Designing a minibinder for an HTH luxR-type domain-containing protein

The target is an HTH luxR-type domain-containing protein from an Actinomycetes bacterium.

Target sequence: MADDSSEEFAERAKRLTPREWRVVALSIEGVAAEDACAALGVAEGTLKSHKQAIRRKLGVPRGKRLERHLRENLESLPAGIRPTVAAAAEASMDPAIMERRVRLLLRLTLQELLEVADNADLRAALLQQTVQRITSEDADDARREVEELQIAARAIRDTFEKVRADIRSRGRE

Starting binder: SVYEINREDIRSLRRMGVRESRSLLKKLLRKIRRIFEKYPGYFFSERARELEELIEEVLEELEEMEEEERRR

Computed backbone of the complex, before any changes:
């Protein structure tokens, strides 16, 4: 069973482009998204698209960390990336590295919250423009959707501000 | 902008210990999950799906870190 999974993973790994392997290396080395974008010469949206494509091509289960998936398939990895994955596995046992990883994840999650809220507001604004051209029946449903999007966006932003305040309070002692 | 992570926030994050950081992240992810459950109509957008995937990935990473801690 492990041999069948390893052979399947090796075939999937062949589907990644050299650029996608560069993204993998930067990600498992813990390079911040800003620095990774600069190194690759791409925008953050493009970097995110690469990461999603990598996960799809490698068959990474939803919710599973890319690094963990690579570690479980270490022997099937291309030789060029294998030492980097092995080194990251060793480093993950270091408390200082773990602290940096957790802080990075917290920061990335907060950043994504803001983008989700912005997207919800943009969708609400576009739908609101459409509502002005719809009959009364469909307009009621669309107006309710606009209201729900605006409420959700505010709830997300309120959560961001509360967590940021917590971070600042705990960081000061 | 009011809704941005600035250098002061990052500096404060660096002073937090790993247990505090994990606790706050779990609290944040639970709040986000509740928002998605309460307002599901718009959370099928590409951004919302990406955030949900990130949340699941982060929760798995936190559990792995806790397991590693217990094994030592």
């Amino acid at each position: 069973m492990a041999d069948d999974s390893s052979e399947e993973f090796a075939e999937r790994a062949k589907r990644l482009t050299p650029r996608e392997w560069r993204v993998v290396a930067l990600s498992i080395e813990g390079v911040a998204a800003e620095d990774a974008c600069a190194a690759l010469g791409v925008a953050e949206g493009t970097l995110k698209s690469h990461k999603q494509a990598i996960r799809r091509k490698l068959g990474v289960p939803r919710g599973k960390r890319l690094e963990r998936h690579l570690r479980e398939n270490l022997e099937s990895l291309p030789a060029g990336i294998r030492p980097t994955v092995a080194a990251a596995a060793e480093a993950s046992m270091d408390p200082a590295i773990m602290e940096r990883r957790v802080r990075l994840l917290l920061r990335l999650t907060l950043q994504e919250l803001l983008e989700v809220a912005d997207n919800a507001d943009l969708r609400a604004a576009l739908l609101q423009q459409t509502v002005q051209r719809i009959t009364s029946e469909d307009a009621d449903d669309a107006r309710r959707e606009v209201e729900e999007l605006q409420i959700a966006a505010r709830a997300i932003r309120d959560t961001f501000e509360k967590v940021r305040a917590d971070i600042r309070s705990r960081g000061r002692e | 902008s009011v809704y941005e992570i600035n250098r002061e926030d990052i500096r404060s994050l660096r002073r937090m210990g790993v247990r505090e950081s994990r606790s706050l992240l779990k609290k944040l992810l639970r709040k986000i999950r509740r928002i998605f459950e309460k307002y599901p109509g718009y959370f099928f957008s590409e951004r919302a799906r990406e955030l949900e995937e990130l949340i699941e990935e982060v929760l798995e990473e936190l559990e792995e870190m806790e397991e590693e801690e217990r094994r030592r």

All structures and binding outcomes here are computed predictions, not measurements.

1. What happens with isoleucine in place of the binder's Arg14 and histidine in place of its Leu24? Result: Computed binding goes down sharply, and no reliable pose emerges. Arg14 only grazes target Arg103, whereas Leu24, in the second helix, lies against target Leu106, Val163, Asp166 and Ile167. A polar ring may suit that largely hydrophobic patch poorly.

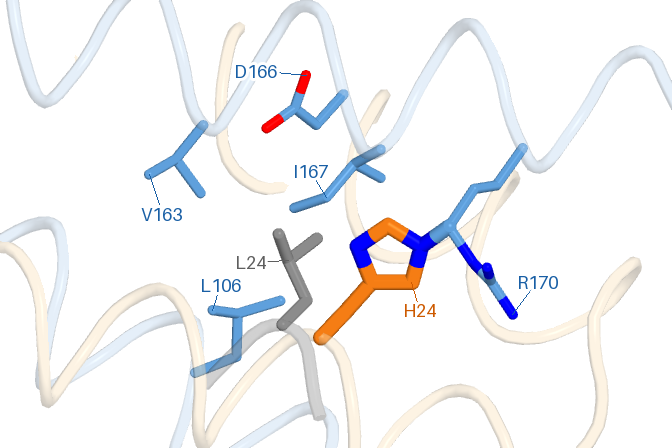
Histidine (orange) in place of Leu24 (gray), with target residues in blue, including Leu106, Val163 and Ile167. Only one of the repeated predictions is pictured each time, with dashes for its possible hydrogen bonds; the discussion ignores those that don't recur across predictions.

2. How does the binder fare with alanine in place of Asp9 and methionine in place of Tyr39? Result: It comes out behind in the prediction, its placement uncertain. In the incumbent, the best design so far, Asp9 forms a salt bridge with target Arg168 and Tyr39 touches target Ile151 and Ala152. Losing either the charge or the ring could matter.

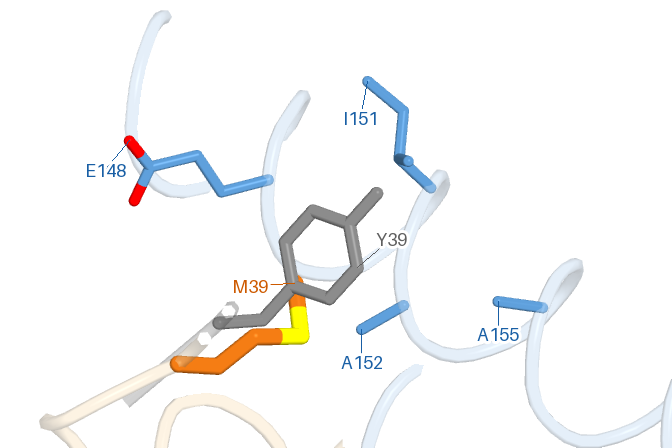
Methionine in place of Tyr39, overlaid on the incumbent's pose near target Ile151 and Ala152.

3. What about proline in place of the binder's Glu4 and valine in place of Glu20? Result: The pair is expected to hurt badly, and yields no dependable pose. Glu20 hardly reaches target Arg170, but Glu4 makes a backbone hydrogen bond to target Arg164. Proline restricts the backbone and lacks an amide hydrogen, so it may disrupt that bond.

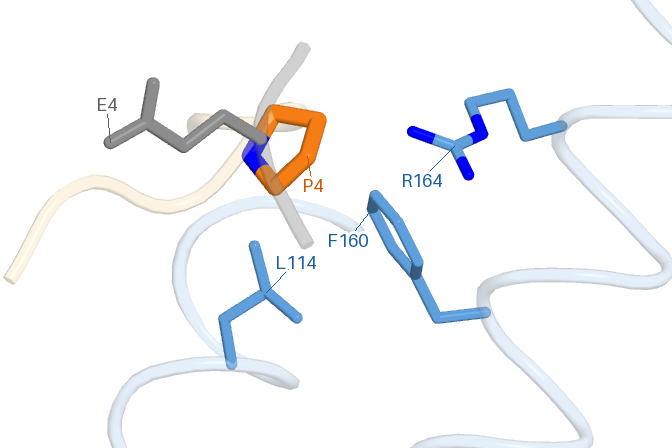
Proline in place of Glu4, overlaid on the incumbent's pose near target Phe160 and Arg164.

4. What if the binder has phenylalanine in place of Glu20 and arginine in place of Leu24? Result: This mutant falls far behind in the prediction and cannot be placed reliably. A charge beside target Leu106, Val163 and Ile167 is a plausible cause, although replacing Glu20 near target Arg170 may contribute.

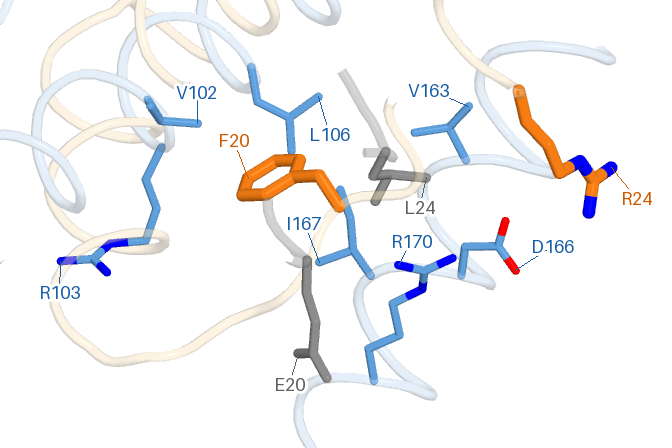
Arginine in place of Leu24 and phenylalanine in place of Glu20, overlaid on the incumbent's pose near target Leu106, Ile167 and Arg170.

5. Does the binder respond to isoleucine in place of Tyr3 and lysine in place of Arg15? Result: Computed binding is about level, so the incumbent stays. Ile3 keeps the tyrosine's contacts with target Leu114, Arg157 and Phe160, though not Glu161. Lys15 still meets target Gly171 and adds a hydrogen bond to its backbone.

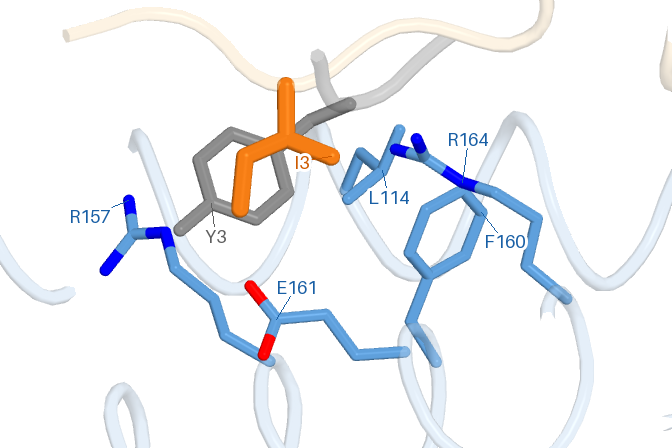
Isoleucine in place of Tyr3, near target Leu114, Arg157 and Phe160.

6. What follows from alanine in place of the binder's Leu13 and glycine in place of Leu24? Result: The combination is predicted to be very harmful, with no trustworthy pose. Both leucines rest against target Leu106 and Ile167. Shrinking them probably empties that hydrophobic junction, and glycine may also loosen the helix.

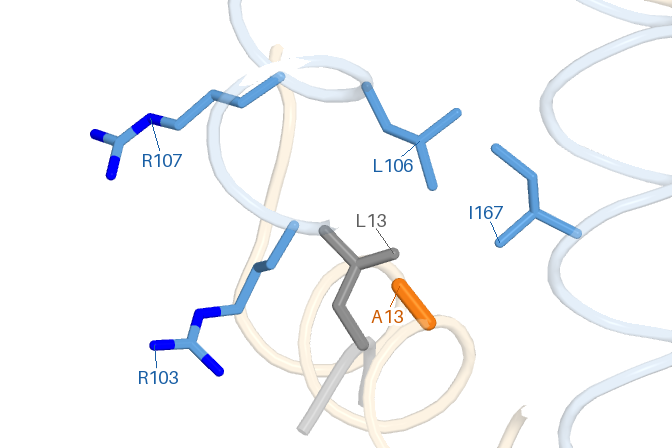
Alanine in place of Leu13, near target Arg103, Leu106 and Ile167.

7. How about lysine in place of the binder's Arg14 and aspartate in place of Glu57? Result: The replacements are predicted to be harmless but no gain, and are not kept. Both preserve charge: Lys14 still skims target Arg103, and Asp57 still lies against target Arg65.

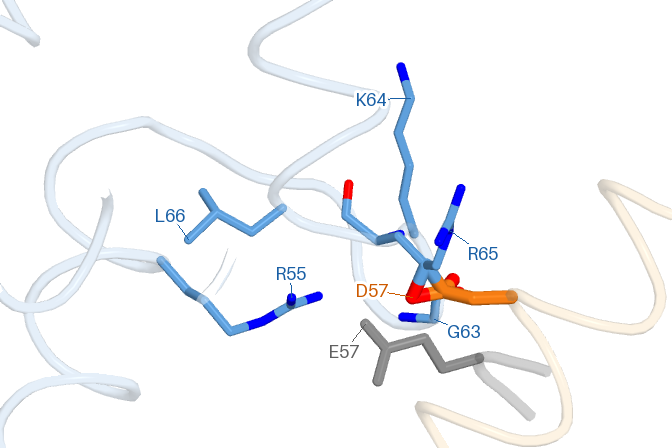
Aspartate in place of Glu57, near target Gly63, Lys64 and Arg65.

8. What do serine in place of Leu28 and leucine in place of Tyr42 do for the binder? Result: Computed binding goes up greatly, and this mutant becomes the incumbent. Ser28 keeps contact with target Val163 but gives up Thr109 and Leu110. Leu42, in the third helix, keeps target Ala152 and trades Val116, Ala120 and Leu149 for Ile156. Smaller side chains may let neighbours settle in, since binder Leu29 now reaches target Thr109 and binder Phe44 reaches target Asn119 and Ala120. Neither replacement can be credited alone.

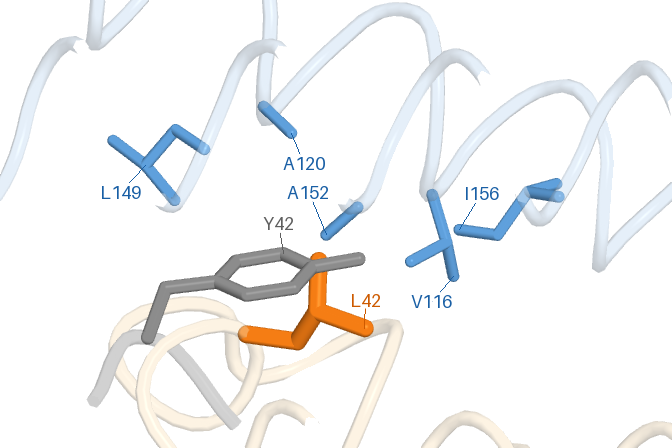
Leucine in place of Tyr42, near target Val116, Ala152 and Ile156.

9. What happens with methionine in place of the binder's Tyr39 and phenylalanine in place of Met65? Result: The mutant comes out far behind in the prediction. Met39 retains target Ile151 and Ala152, while Phe65 keeps target Met98 and exchanges Val102 for Pro95. These modest changes do not explain so large a drop.

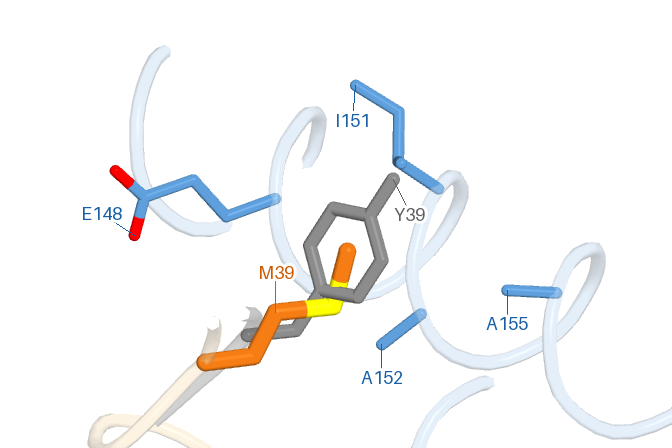
Methionine in place of Tyr39, near target Ile151 and Ala152.

10. How does the binder do with phenylalanine in place of Asp9 and isoleucine in place of Arg72? Result: Computed binding holds roughly steady, and the incumbent remains. Phe9 meets target Leu110, and binder Glu8 takes over the salt bridge to target Arg168, perhaps offsetting the packing that binder Tyr3 loses. Position 72 has little contact either way.

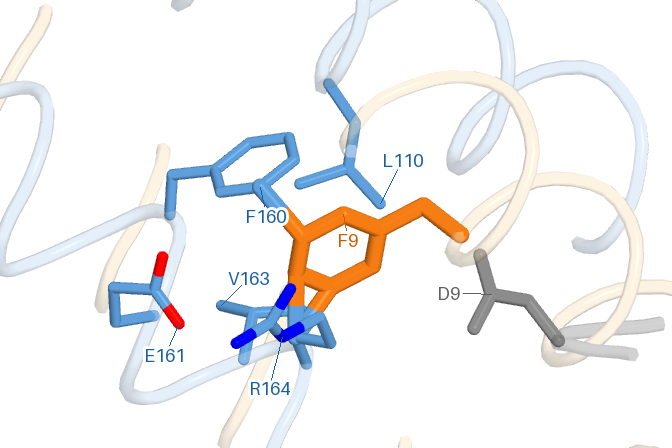
Phenylalanine in place of Asp9, with the old binder overlaid on the new pose, near target Leu110 and Arg164.

11. What about glutamine in place of the binder's Glu4 and glutamate in place of Arg14? Result: The pair is predicted to be helpful, and both are carried forward. Gln4 preserves the backbone hydrogen bond to target Arg164. Position 14 goes from resting against target Arg103 to making a backbone hydrogen bond with it. A negative charge may suit that neighbour better, though its effect is not isolated.

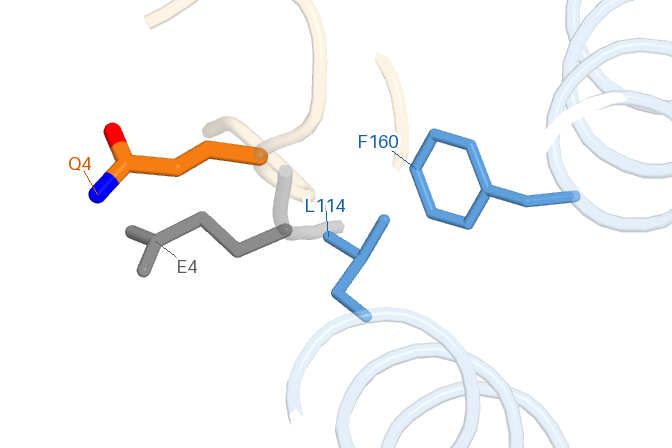
Glutamine in place of Glu4, near target Leu114 and Phe160.

12. What if the binder's fourth helix has aspartate in place of Glu53 and phenylalanine in place of Glu61? Result: Computed binding goes down. Asp53 gains a salt bridge to target Arg62. Phe61 lies against target Arg65, Met98, Arg101 and Leu105 but forfeits the glutamate's salt bridges to both arginines, which may outweigh the gains.

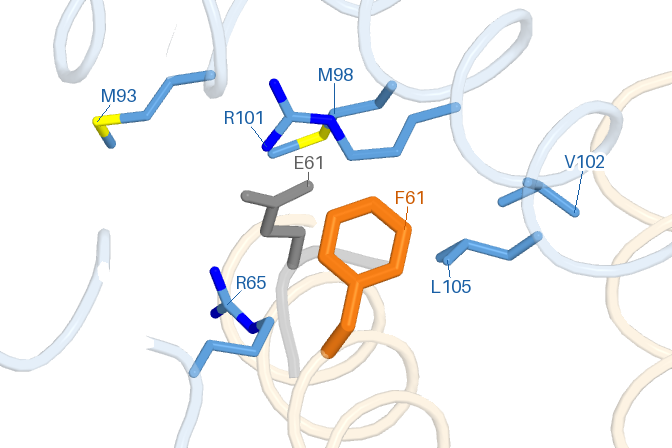
Phenylalanine in place of Glu61, near target Arg65, Met98 and Arg101.

13. What comes of leucine in place of the binder's Ser28, with aspartate in place of Glu53? Result: Together they are expected to hurt. Leu28 regains target Thr109 and Leu110, while binder Leu29 loses target Leu105 and Leu106, suggesting that bulk at 28 displaces its neighbour. Asp53 has no lasting target contact, but it also appears in the previous mutant and may share the blame.

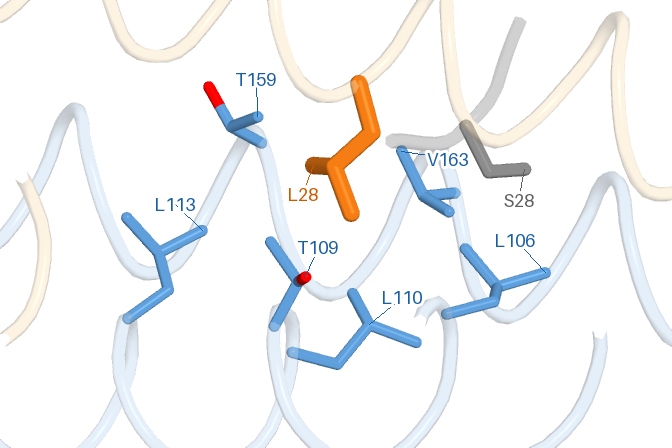
Leucine in place of Ser28, near target Thr109, Leu110 and Val163.

14. How do lysine in place of Ile5 and alanine in place of Gly17 affect the binder? Result: Computed binding drops steeply, leaving the pose unresolved. Lysine brings a charge to where Ile5 meets the hydrophobic target residues Leu110 and Phe160. Gly17 scarcely contacts target Glu99, but its loop may need glycine's flexibility.

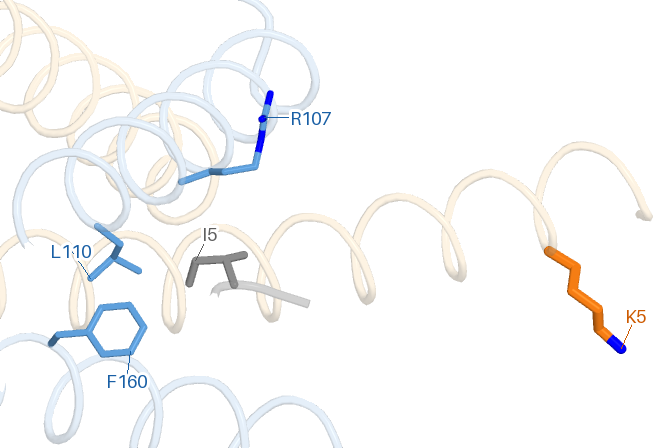
Lysine in place of Ile5, overlaid on the incumbent's pose near target Arg107, Leu110 and Phe160.

15. What about threonine in place of the binder's Met16 and leucine in place of Met65? Result: The prediction puts this mutant far behind. Met16 makes a backbone hydrogen bond to target Arg103 and leans on target Arg170, whereas the shorter threonine only brushes them. Leu65 retains target Met98, making position 16 the likelier cause.

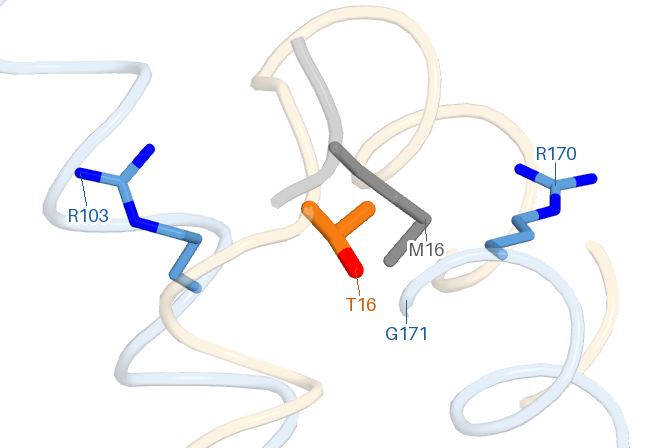
Threonine in place of Met16, near target Arg103 and Arg170.

16. How does the binder fare with serine in place of Glu46 and tyrosine in place of Leu51? Result: These replacements are predicted to be harmful. Ser46 loses the salt bridge to target Lys48. Tyr51 hydrogen-bonds to the backbone of target Thr109 and reaches target Leu113 and Val116, but the pose shifts and binder Ser28 leaves target Val163. Either the lost charge or the added bulk could be responsible.

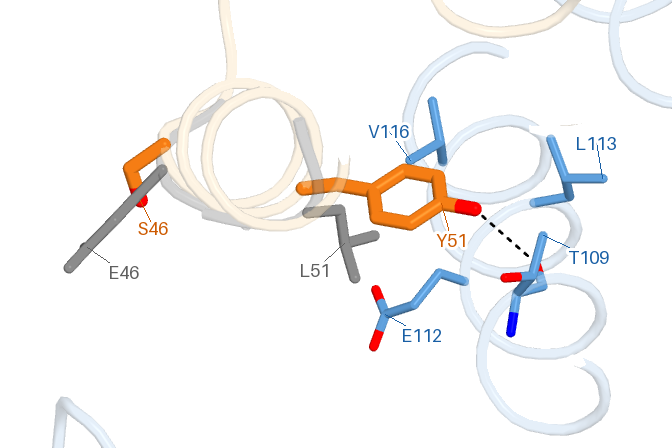
Tyrosine in place of Leu51 and serine in place of Glu46, with the old binder overlaid on the new pose, near target Thr109, Leu113 and Val116.

17. What happens with threonine in place of the binder's Ser28 and arginine in place of Glu57? Result: The mutant comes out ahead in the prediction and becomes the incumbent. Thr28, larger by a methyl group, touches target Leu106 as well as Val163. Arg57 gives up the glutamate's contacts with target Gly63 and Arg65. The pose shifts, bringing binder Leu24 onto target Leu106 and Ile167. Better hydrophobic packing may explain the gain, but either replacement could drive it.

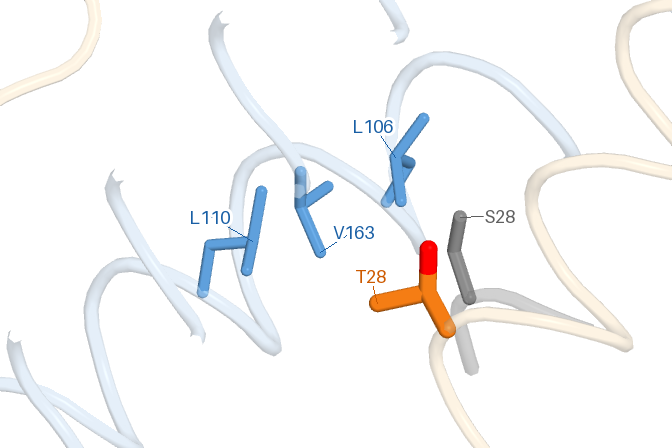
Threonine in place of Ser28, near target Leu106, Leu110 and Val163.

The best design overall is this last mutant, which differs from the start by Gln4, Glu14, Thr28, Leu42 and Arg57. It comes out far ahead of the start in the prediction, with a confidently modelled interface.

Final binder: SVYQINREDIRSLERMGVRESRSLLKKTLRKIRRIFEKYPGLFFSERARELEELIERVLEELEEMEEEERRR

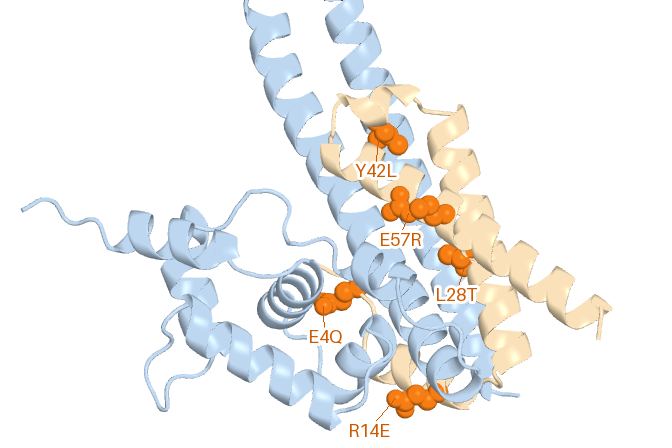
The final complex, with the target pale blue, the binder pale orange and side chains that differ from the start as orange spheres.

What does this target want from a binder? The predictions favor a hydrophobic centre: binder Ile5 against target Leu110 and Phe160, and binder Leu13 and Leu24 against target Leu106 and Ile167, with a long side chain such as methionine at 16. They favor a small serine or threonine at 28 together with leucine at 42, while binder Tyr39 and Phe44 cover the target around Ala152 and Ala120.

Around that centre, the favored design has a backbone hydrogen bond from position 4 to target Arg164, glutamate at 14 beside target Arg103, and glutamate at 61 paired with target Arg101. The predictions argue against lysine at 5, histidine or arginine at 24, shrinking the leucines at 13 and 24, proline at 4, threonine at 16, methionine at 39 and phenylalanine at 61. Because every mutant carries paired replacements, each single-position preference remains an inference.